The target is a NUDIX domain-containing protein from an unclassified Micromonospora.

Target sequence: MTRVRAAAGVLLRDQTGRVLLVHPVYKDVWEVPGATVEPDESPADACTREIREELGLSIPAGALLCVDWVPASPPWDGGLMFVFDGGVLTADQIAAMRLCPDELDGFQFVEPGRLDEVLIPDWLGGSP

Starting nanobody, numbered sequentially along the chain: EVQLVESGGGLVQAGGSLRLSCAASGSLSDVYIAGWYRQAPGKQRVVVASIHDNGTTNYSNSVKGRFTISRDNAKNTVYLQMNSLKPEDTAVYYCWLLRKSGNNYWGQGTQVTVSS

Here is the predicted structure of the unmutated complex.
């Protein structure tokens, strides 16, 4: 039986149409907010949990946008990444956003046409 | 650290105009979004207007067409031009900035009172 790790990420946009990326304190990459799926947890539930834990926001996971195989790259063991639509953040939600300082040291909103310049493209799969 | 100082508030008759200024003690170059909030007595603080780093602006329906937010990066200042003021615009107005680092900054507020 094949066993793989799973992670869940969320695509959140601002009112200008730019995509939220976060910068983890433990690696020098920009990525969508996301977390490893825990035991007995669906990818959608992991997405909702991560939005609450890392950003301080209560936003349910929307439609599943894509699933991609992400090869091992320490500390990531390799596995499947499930990316959900998180919708558009309002100014009030952005003002309420609280980055967890133990996990994240910054954020940026990036125009969709520039995502390939900022992200590690492999984990986005078919490119949104 | 950034300190925000609002000015330009005061008492004005209905139909009048005021211009609020929010002077930042530091550069606005790394500010993702700036905005103005207001809080009427006994009410929650609510967003009035916001301006993104790319110049895009957003307004609440209650002020759209009457208020204009702008920013001047050379002066490190965010403005709110308030025209056609109404008694329901009476509130304490707060300046707000969010840096790309995730840090929020709020001013101490300036009172705007619109008399009929």
């Amino acid at each position: 039986m094949t066993r793989v790790r799973a992670a869940a990420g969320v695509l959140l946009r601002d009112q200008t149409g730019r995509v939220l990326l976060v910068h983890p304190v433990y690696k020098d990459v920009w990525e969508v907010p996301g977390a490893t799926v825990e035991p007995d947890e669906s990818p959608a539930d992991a997405c909702t949990r991560e939005i609450r834990e890392e950003l301080g926001l209560s936003i349910p996971a929307g439609a599943l946008l894509c699933v991609d195989w992400v090869p091992a790259s320490p500390p990531w063991d390799g596995g499947l990444m499930f990316v959900f639509d998180g919708g558009v953040l309002t100014a009030d939600q952005i003002a309420a956003m609280r980055l967890c300082p133990d996990e994240l040291d910054g954020f940026q909103f990036v125009e969709p046409g520039r995502l390939d310049e900022v992200l590690i493209p492999d984990w986005l799969g078919g490119s949104p | 650290e950034v300190q925000l100082v609002e000015s330009g508030g005061g008492l004005v008759q209905a139909g009048g105009s005021l211009r609020l200024s929010c002077a930042a003690s530091g550069s606005l170059s790394d500010v993702y979004i700036a905005g103005w909030y207001r809080q009427a007595p006994g009410k929650q603080r609510v967003v009035v207007a916001s301006i993104h780093d790319n110049g895009t602006t957003n307004y609440s329906n209650s002020v759209k067409g009457r208020f204009t937010i702008s920013r001047d990066n050379a002066k490190n200042t965010v403005y709110l031009q308030m025209n056609s003021l109404k008694p329901e615009d009476t509130a304490v107005y707060y300046c707000w900035l969010l840096r790309k680092s995730g840090n929020n900054y709020w001013g101490q507020g300036t009172q705007v009172t619109v008399s009929s």

All structures and binding changes here are a computational model's predictions, not measurements.

The first round makes the CDR3 edits S101G and N104R, which are expected to weaken the complex greatly. In the parent, meaning the best design so far, Ser101 brushes the target's Leu99 and Asp105 to Phe107, while Asn104 grazes its Ala95, Met97 and Arg98. The variant has no reliable pose. A new arginine near the target's Arg98 could be repelled, and glycine could loosen the loop.

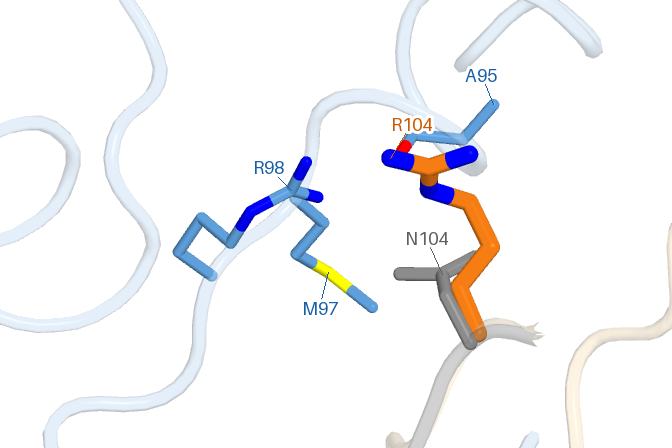
N104R, laid onto the parent's pose near the target's Ala95, Met97 and Arg98, with the old side chain gray, the new one orange and the target blue. Here and below, any dashes link polar atoms that lie close in one sampled model; the discussion ignores those that don't recur across predictions.

Staying in CDR3, R99L with N104Y sharply weakens predicted binding. The binder's Arg99 only skims the target's Phe107, and Asn104 is similarly peripheral, yet the model cannot place the variant with confidence. Such faint contacts do not explain the loss.

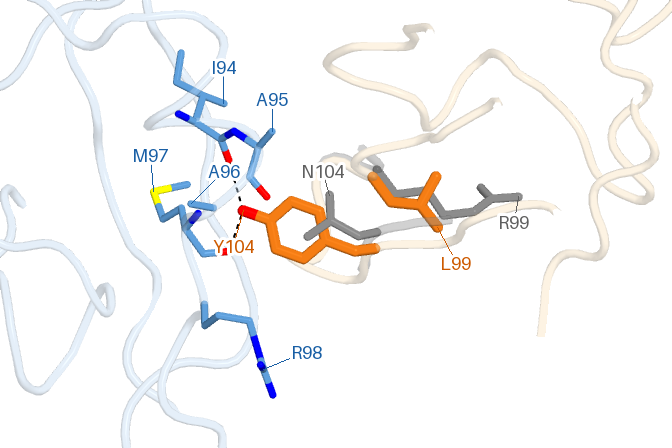
N104Y and R99L beside the target's Ile94 to Arg98.

After H52Y and T56S in CDR2, the binder is predicted to hold the target more tightly than the parent does. Tyr52 keeps the histidine's packing against the target's Asp14 and Thr16 and adds a hydrogen bond to Gln15. Ser56, lacking threonine's methyl group, mostly lets go of the target's Thr16. The tyrosine's longer polar reach is the likelier source of the gain, and both edits carry forward.

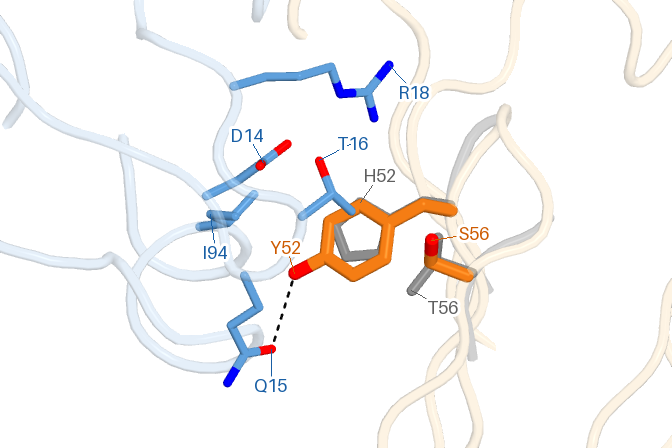
H52Y and T56S with the target's Asp14, Gln15, Thr16, Arg18 and Ile94.

Next come D53Y and G102Y, which in the model seem to hurt binding badly. The parent's Asp53 in CDR2 forms a salt bridge with the target's Arg18, which a neutral tyrosine cannot replace. Gly102 in CDR3 lies lightly against the target's Phe107, where a ring may not fit. Either change could account for the lack of a dependable pose.

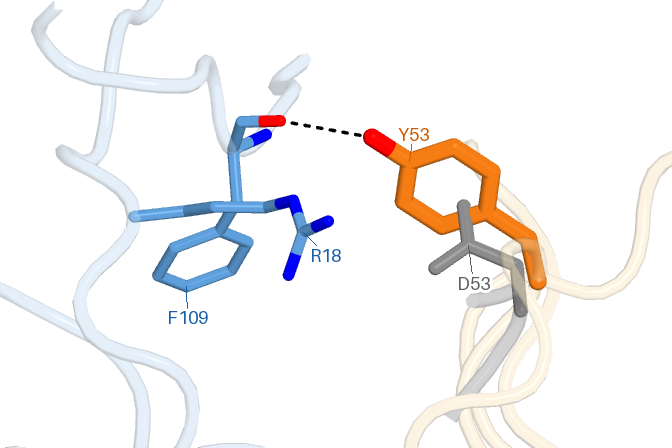
D53Y near the target's Arg18 and Phe109.

If W96F and G102I are built into CDR3, the target is expected to find the binder a looser partner. Trp96 packs against Ile94 and Ala95 on a target helix, whereas the smaller Phe96 makes no lasting contact. Ile102 reaches the target's Leu99, and the binder's Ile33 and Leu98 settle against the helix. However, Tyr32 and Leu98 leave the target's Phe107, and framework Tyr37 loses its hydrogen bond to the target's Asp92. The large indole may help seat the whole binding face.

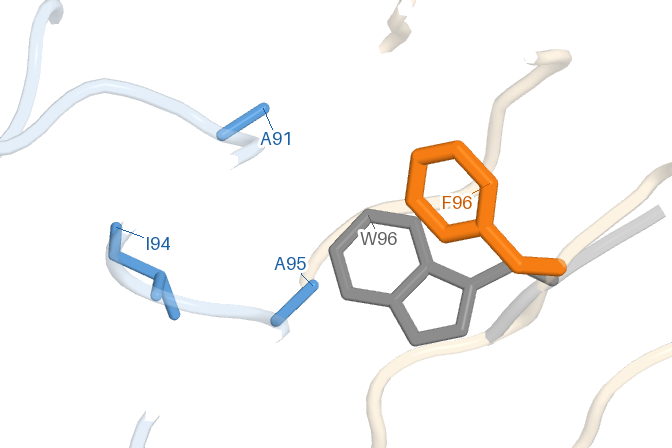
W96F beside the target's Ala91, Ile94 and Ala95.

Y32R in CDR1 and S56T in CDR2 are expected to leave the complex about as stable as before. Tyr32 hydrogen-bonds to the target's Asp14 and packs against it, Ile94, Phe107 and Phe109. Arg32 instead bonds to the backbone of Phe109 and lies against the target's Arg18, despite their like charges. Thr56, like the serine, hardly meets the target's Thr16. The binder's Tyr37 trades Asp92 for Ala91 and Ala95, and its Tyr52 gains a bond to the Gln15 backbone. Gains and losses apparently cancel, and the parent stays.

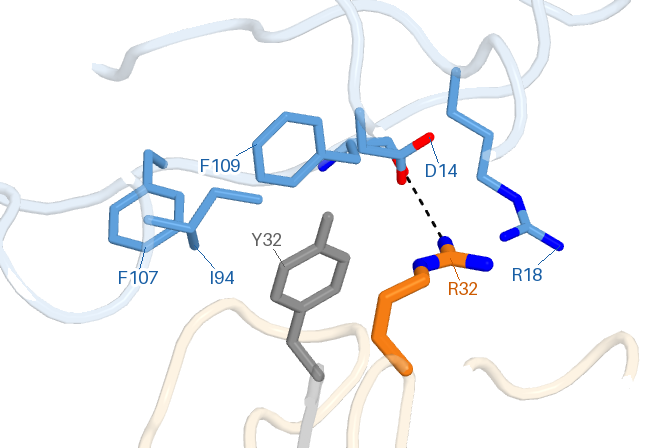
Y32R among the target's Asp14, Arg18, Ile94, Phe107 and Phe109.

Pairing Y32L with L98E in CDR3 greatly weakens predicted binding. The parent's Tyr32 and Leu98 both cover the target's hydrophobic Ile94 and Phe107. Leucine at position 32 offers neither a ring nor a hydrogen-bonding group, and glutamate at 98 would put a negative charge against a greasy surface. Both are plausible reasons why no trustworthy pose emerges.

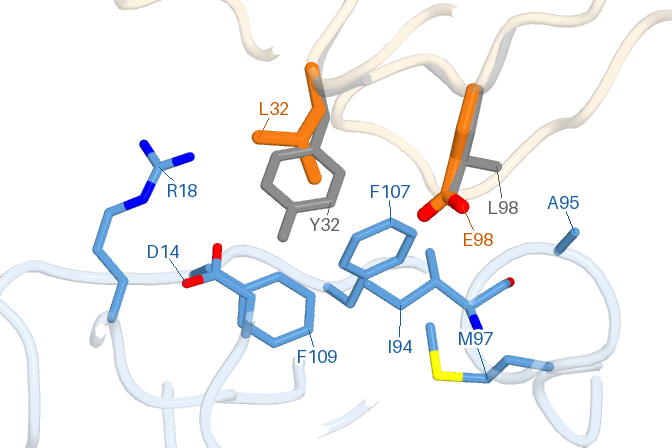
Y32L and L98E, laid onto the parent's pose, with the target's Asp14, Arg18, Ile94, Ala95, Met97, Phe107 and Phe109.

With N58Q in CDR2 and N104Y in CDR3, the modelled grip is looser than the parent's. The longer Gln58 turns a glancing contact with the target's Gln15 into packing, while Tyr104 still grazes the target's Ala95 but loses touch with Met97. These small shifts explain little, though every variant so far with a bigger residue at 104 has fared worse.

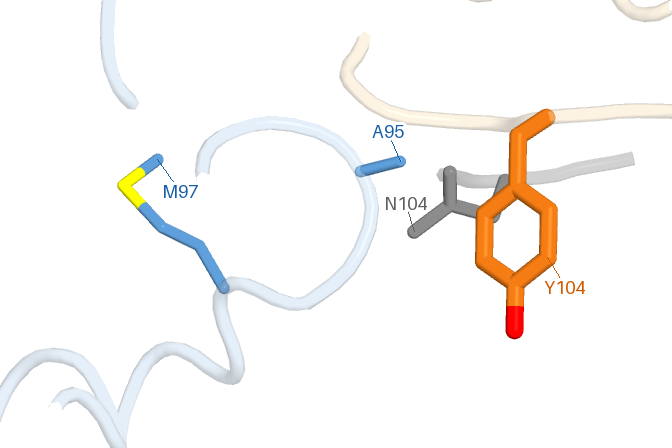
N104Y near the target's Ala95 and Met97.

The combination of D53Q and W96F appears, by prediction, to damage binding severely. Glutamine stays polar but lacks the charge that pairs the binder's Asp53 with the target's Arg18, and phenylalanine again replaces the indole resting on the target's Ile94 and Ala95. No clear pose remains. W96F kept a pose alongside G102I, which suggests that losing the salt bridge adds to the harm.

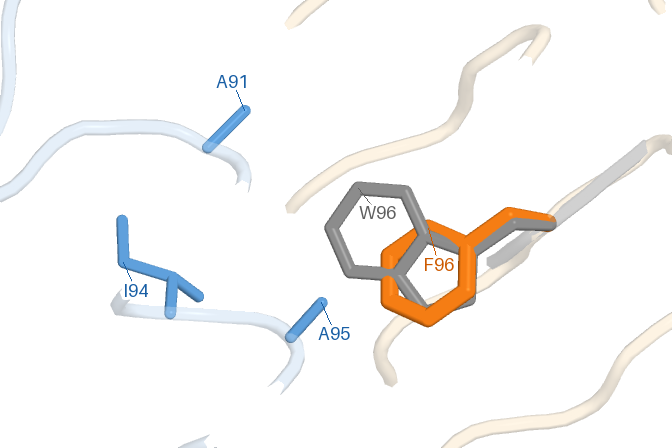
W96F, laid onto the parent's pose, by the target's Ala91, Ile94 and Ala95.

Put Y32F and the CDR2 edit S50R into the binder, and the target is predicted to find it a much looser partner, with no convincing pose. Phe32 lacks the hydroxyl that bonds to the target's Asp14, and Arg50 puts a long charged chain where serine just reaches the target's Ala91. Since the Y32R variant managed without that bond, crowding at position 50 is a reasonable suspect.

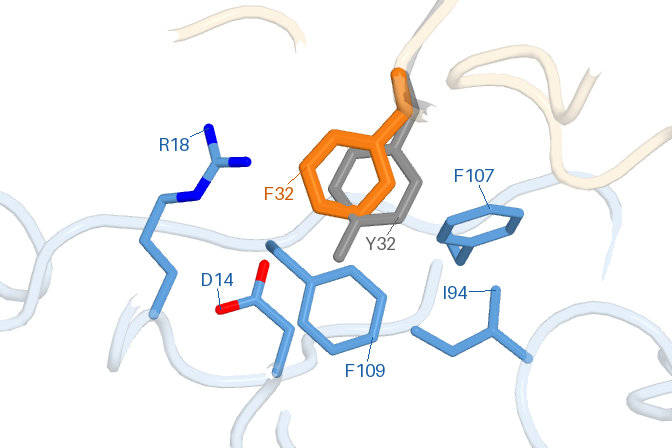
Y32F, laid onto the parent's pose, with the target's Asp14, Arg18, Ile94, Phe107 and Phe109.

The CDR3 edits L98R and K100G are expected to strengthen the complex. Leu98 offers only packing, on the target's Ile94 and Phe107. The binder's new Arg98 still lies against Phe107 and also hydrogen-bonds to the backbone of Ile94 and Met97, where carbonyl oxygens would suit its positive tip. Lys100 barely reaches the target's Phe107, while Gly100 forms a backbone-to-backbone hydrogen bond with it. The binder's Ile33 also picks up the target's Ala91. Either edit may contribute, and both join the parent.

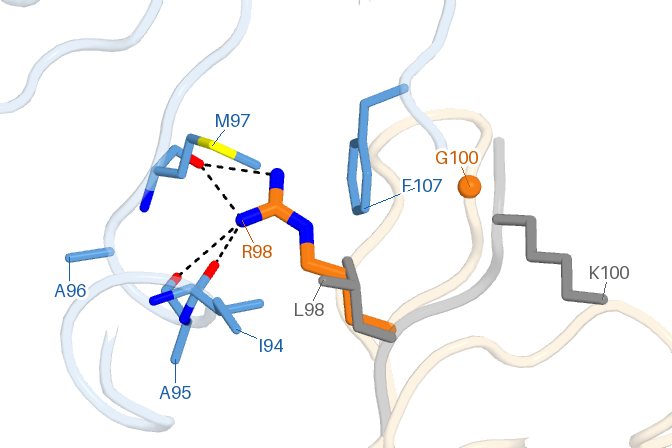
L98R and K100G with the target's Ile94 to Met97 and Phe107.

S56V in CDR2 with N103P in CDR3 improves predicted binding. Val56 packs on the target's Thr16, which serine only brushes, probably helped by its nonpolar branches. Position 103 makes no stable contact before or after, so any effect of proline would be indirect, perhaps through stiffening the loop. The binder's Ile33 and Tyr52 gain packing on the target's Ile94, and Asn58 on Gln15, although Tyr32's contact and Gly100's bond with Phe107 disappear. Both edits are kept.

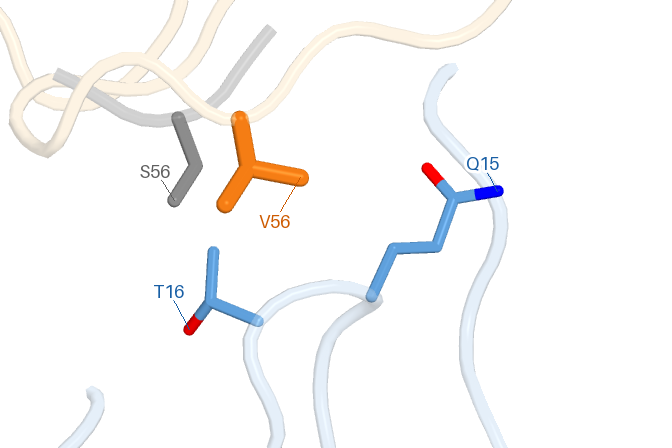
S56V next to the target's Gln15 and Thr16.

After W96R and R98Q in CDR3, the binder is expected to hold on far more loosely than the parent. Trp96 now rests on the target's Ala91 and Ala95, an unpromising place for a charge. Glutamine at 98 would ease the like-charge encounter with the target's own Arg98, but may be too short to bond to the backbone of Ile94 and Met97. With no reliable pose, the two effects cannot be separated.

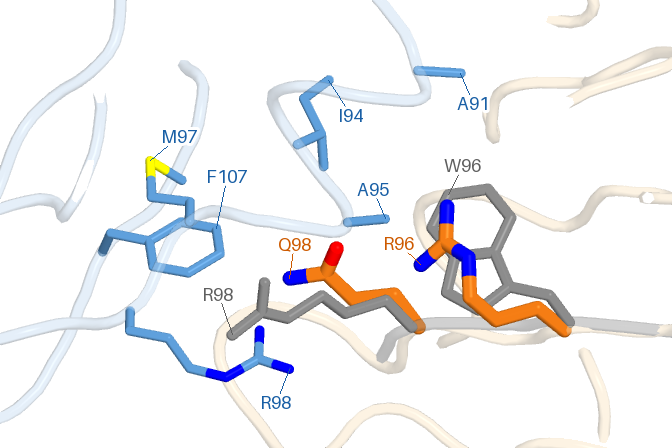
W96R and R98Q, laid onto the parent's pose, with the target's Ala91, Ile94, Ala95, Met97, Arg98 and Phe107.

In the model, the CDR3 edits G100D and S101G seem to matter little for binding. The parent's Ser101 packs on the target's Gly106 and Phe107 and bonds to the Phe107 backbone, while Gly101 only skims that residue. Asp100 extends glycine's light touch on Phe107 to Gln108 and Phe109. The serine's contacts look dispensable here, which casts some suspicion on N104R in the first round. The parent is retained.

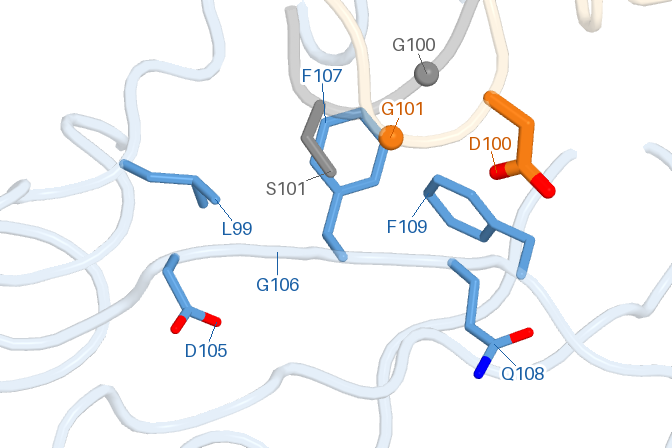
G100D and S101G along the target's Leu99 and Asp105 to Phe109.

If Y52W in CDR2 and S101H in CDR3 go in, the target should, by prediction, find the binder a far looser partner. Trp52 matches tyrosine's packing on the target's Asp14, Gln15, Thr16 and Ile94 but loses the hydrogen bond to Gln15. His101 gives up serine's hold on Phe107 and merely grazes the target's Asp105 and Gly106. The binder's Asn54 and Gly100 gain bonds to Thr16 and Phe107 respectively, while Ile33 slips off Ile94 and Asn58 off Gln15. Glycine was tolerated at 101, so the missing tyrosine hydroxyl or the added bulk at either site is the likelier cause.

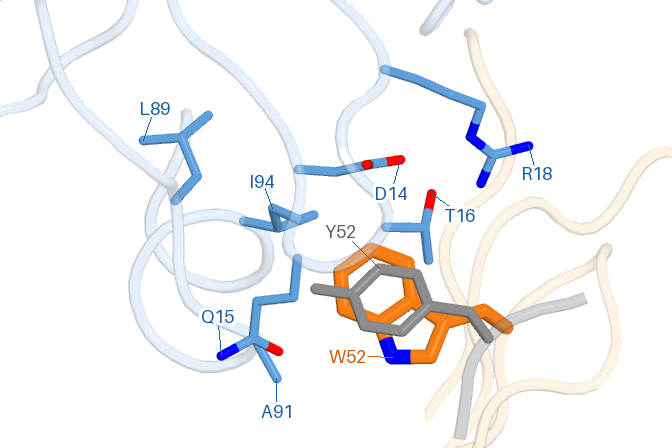
Y52W with the target's Asp14, Gln15, Thr16, Arg18, Leu89, Ala91 and Ile94.

The best design overall carries H52Y, T56V, L98R, K100G and N103P. It has a confidently modelled interface and is predicted to bind far better than the starting nanobody.

Final sequence: EVQLVESGGGLVQAGGSLRLSCAASGSLSDVYIAGWYRQAPGKQRVVVASIYDNGVTNYSNSVKGRFTISRDNAKNTVYLQMNSLKPEDTAVYYCWLRRGSGPNYWGQGTQVTVSS

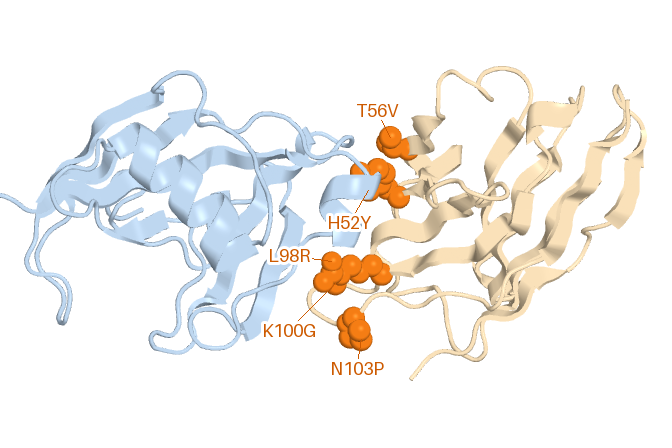
The whole final complex, with the target pale blue, the binder pale orange and side chains that differ from the start as orange spheres.

Along the target's Asp14 to Arg18, the predictions favor a binder that combines packing with polar partners: tyrosine at 52 to bond with Gln15, a small nonpolar valine at 56 against Thr16, and a negative aspartate at 53 facing Arg18. Tyrosine at 32 links the target's Asp14 to Ile94 and Phe109, though an arginine variant fares about as well.

On the target's helix, they favor a large aromatic tryptophan at 96 over Ala91 and Ala95, with Ile33 packing nearby and framework Tyr37 and Val47 meeting Asp92. Arginine at 98 suits the spot where the target's backbone at Ile94 and Met97 lies beside Phe107.

The predictions lean against removing the charge at binder position 53, replacing Trp96, putting an acid at 98, or adding bulk at 50, 52, 101, 102 and 104. Because the edits always came in pairs, each of these preferences is an inference.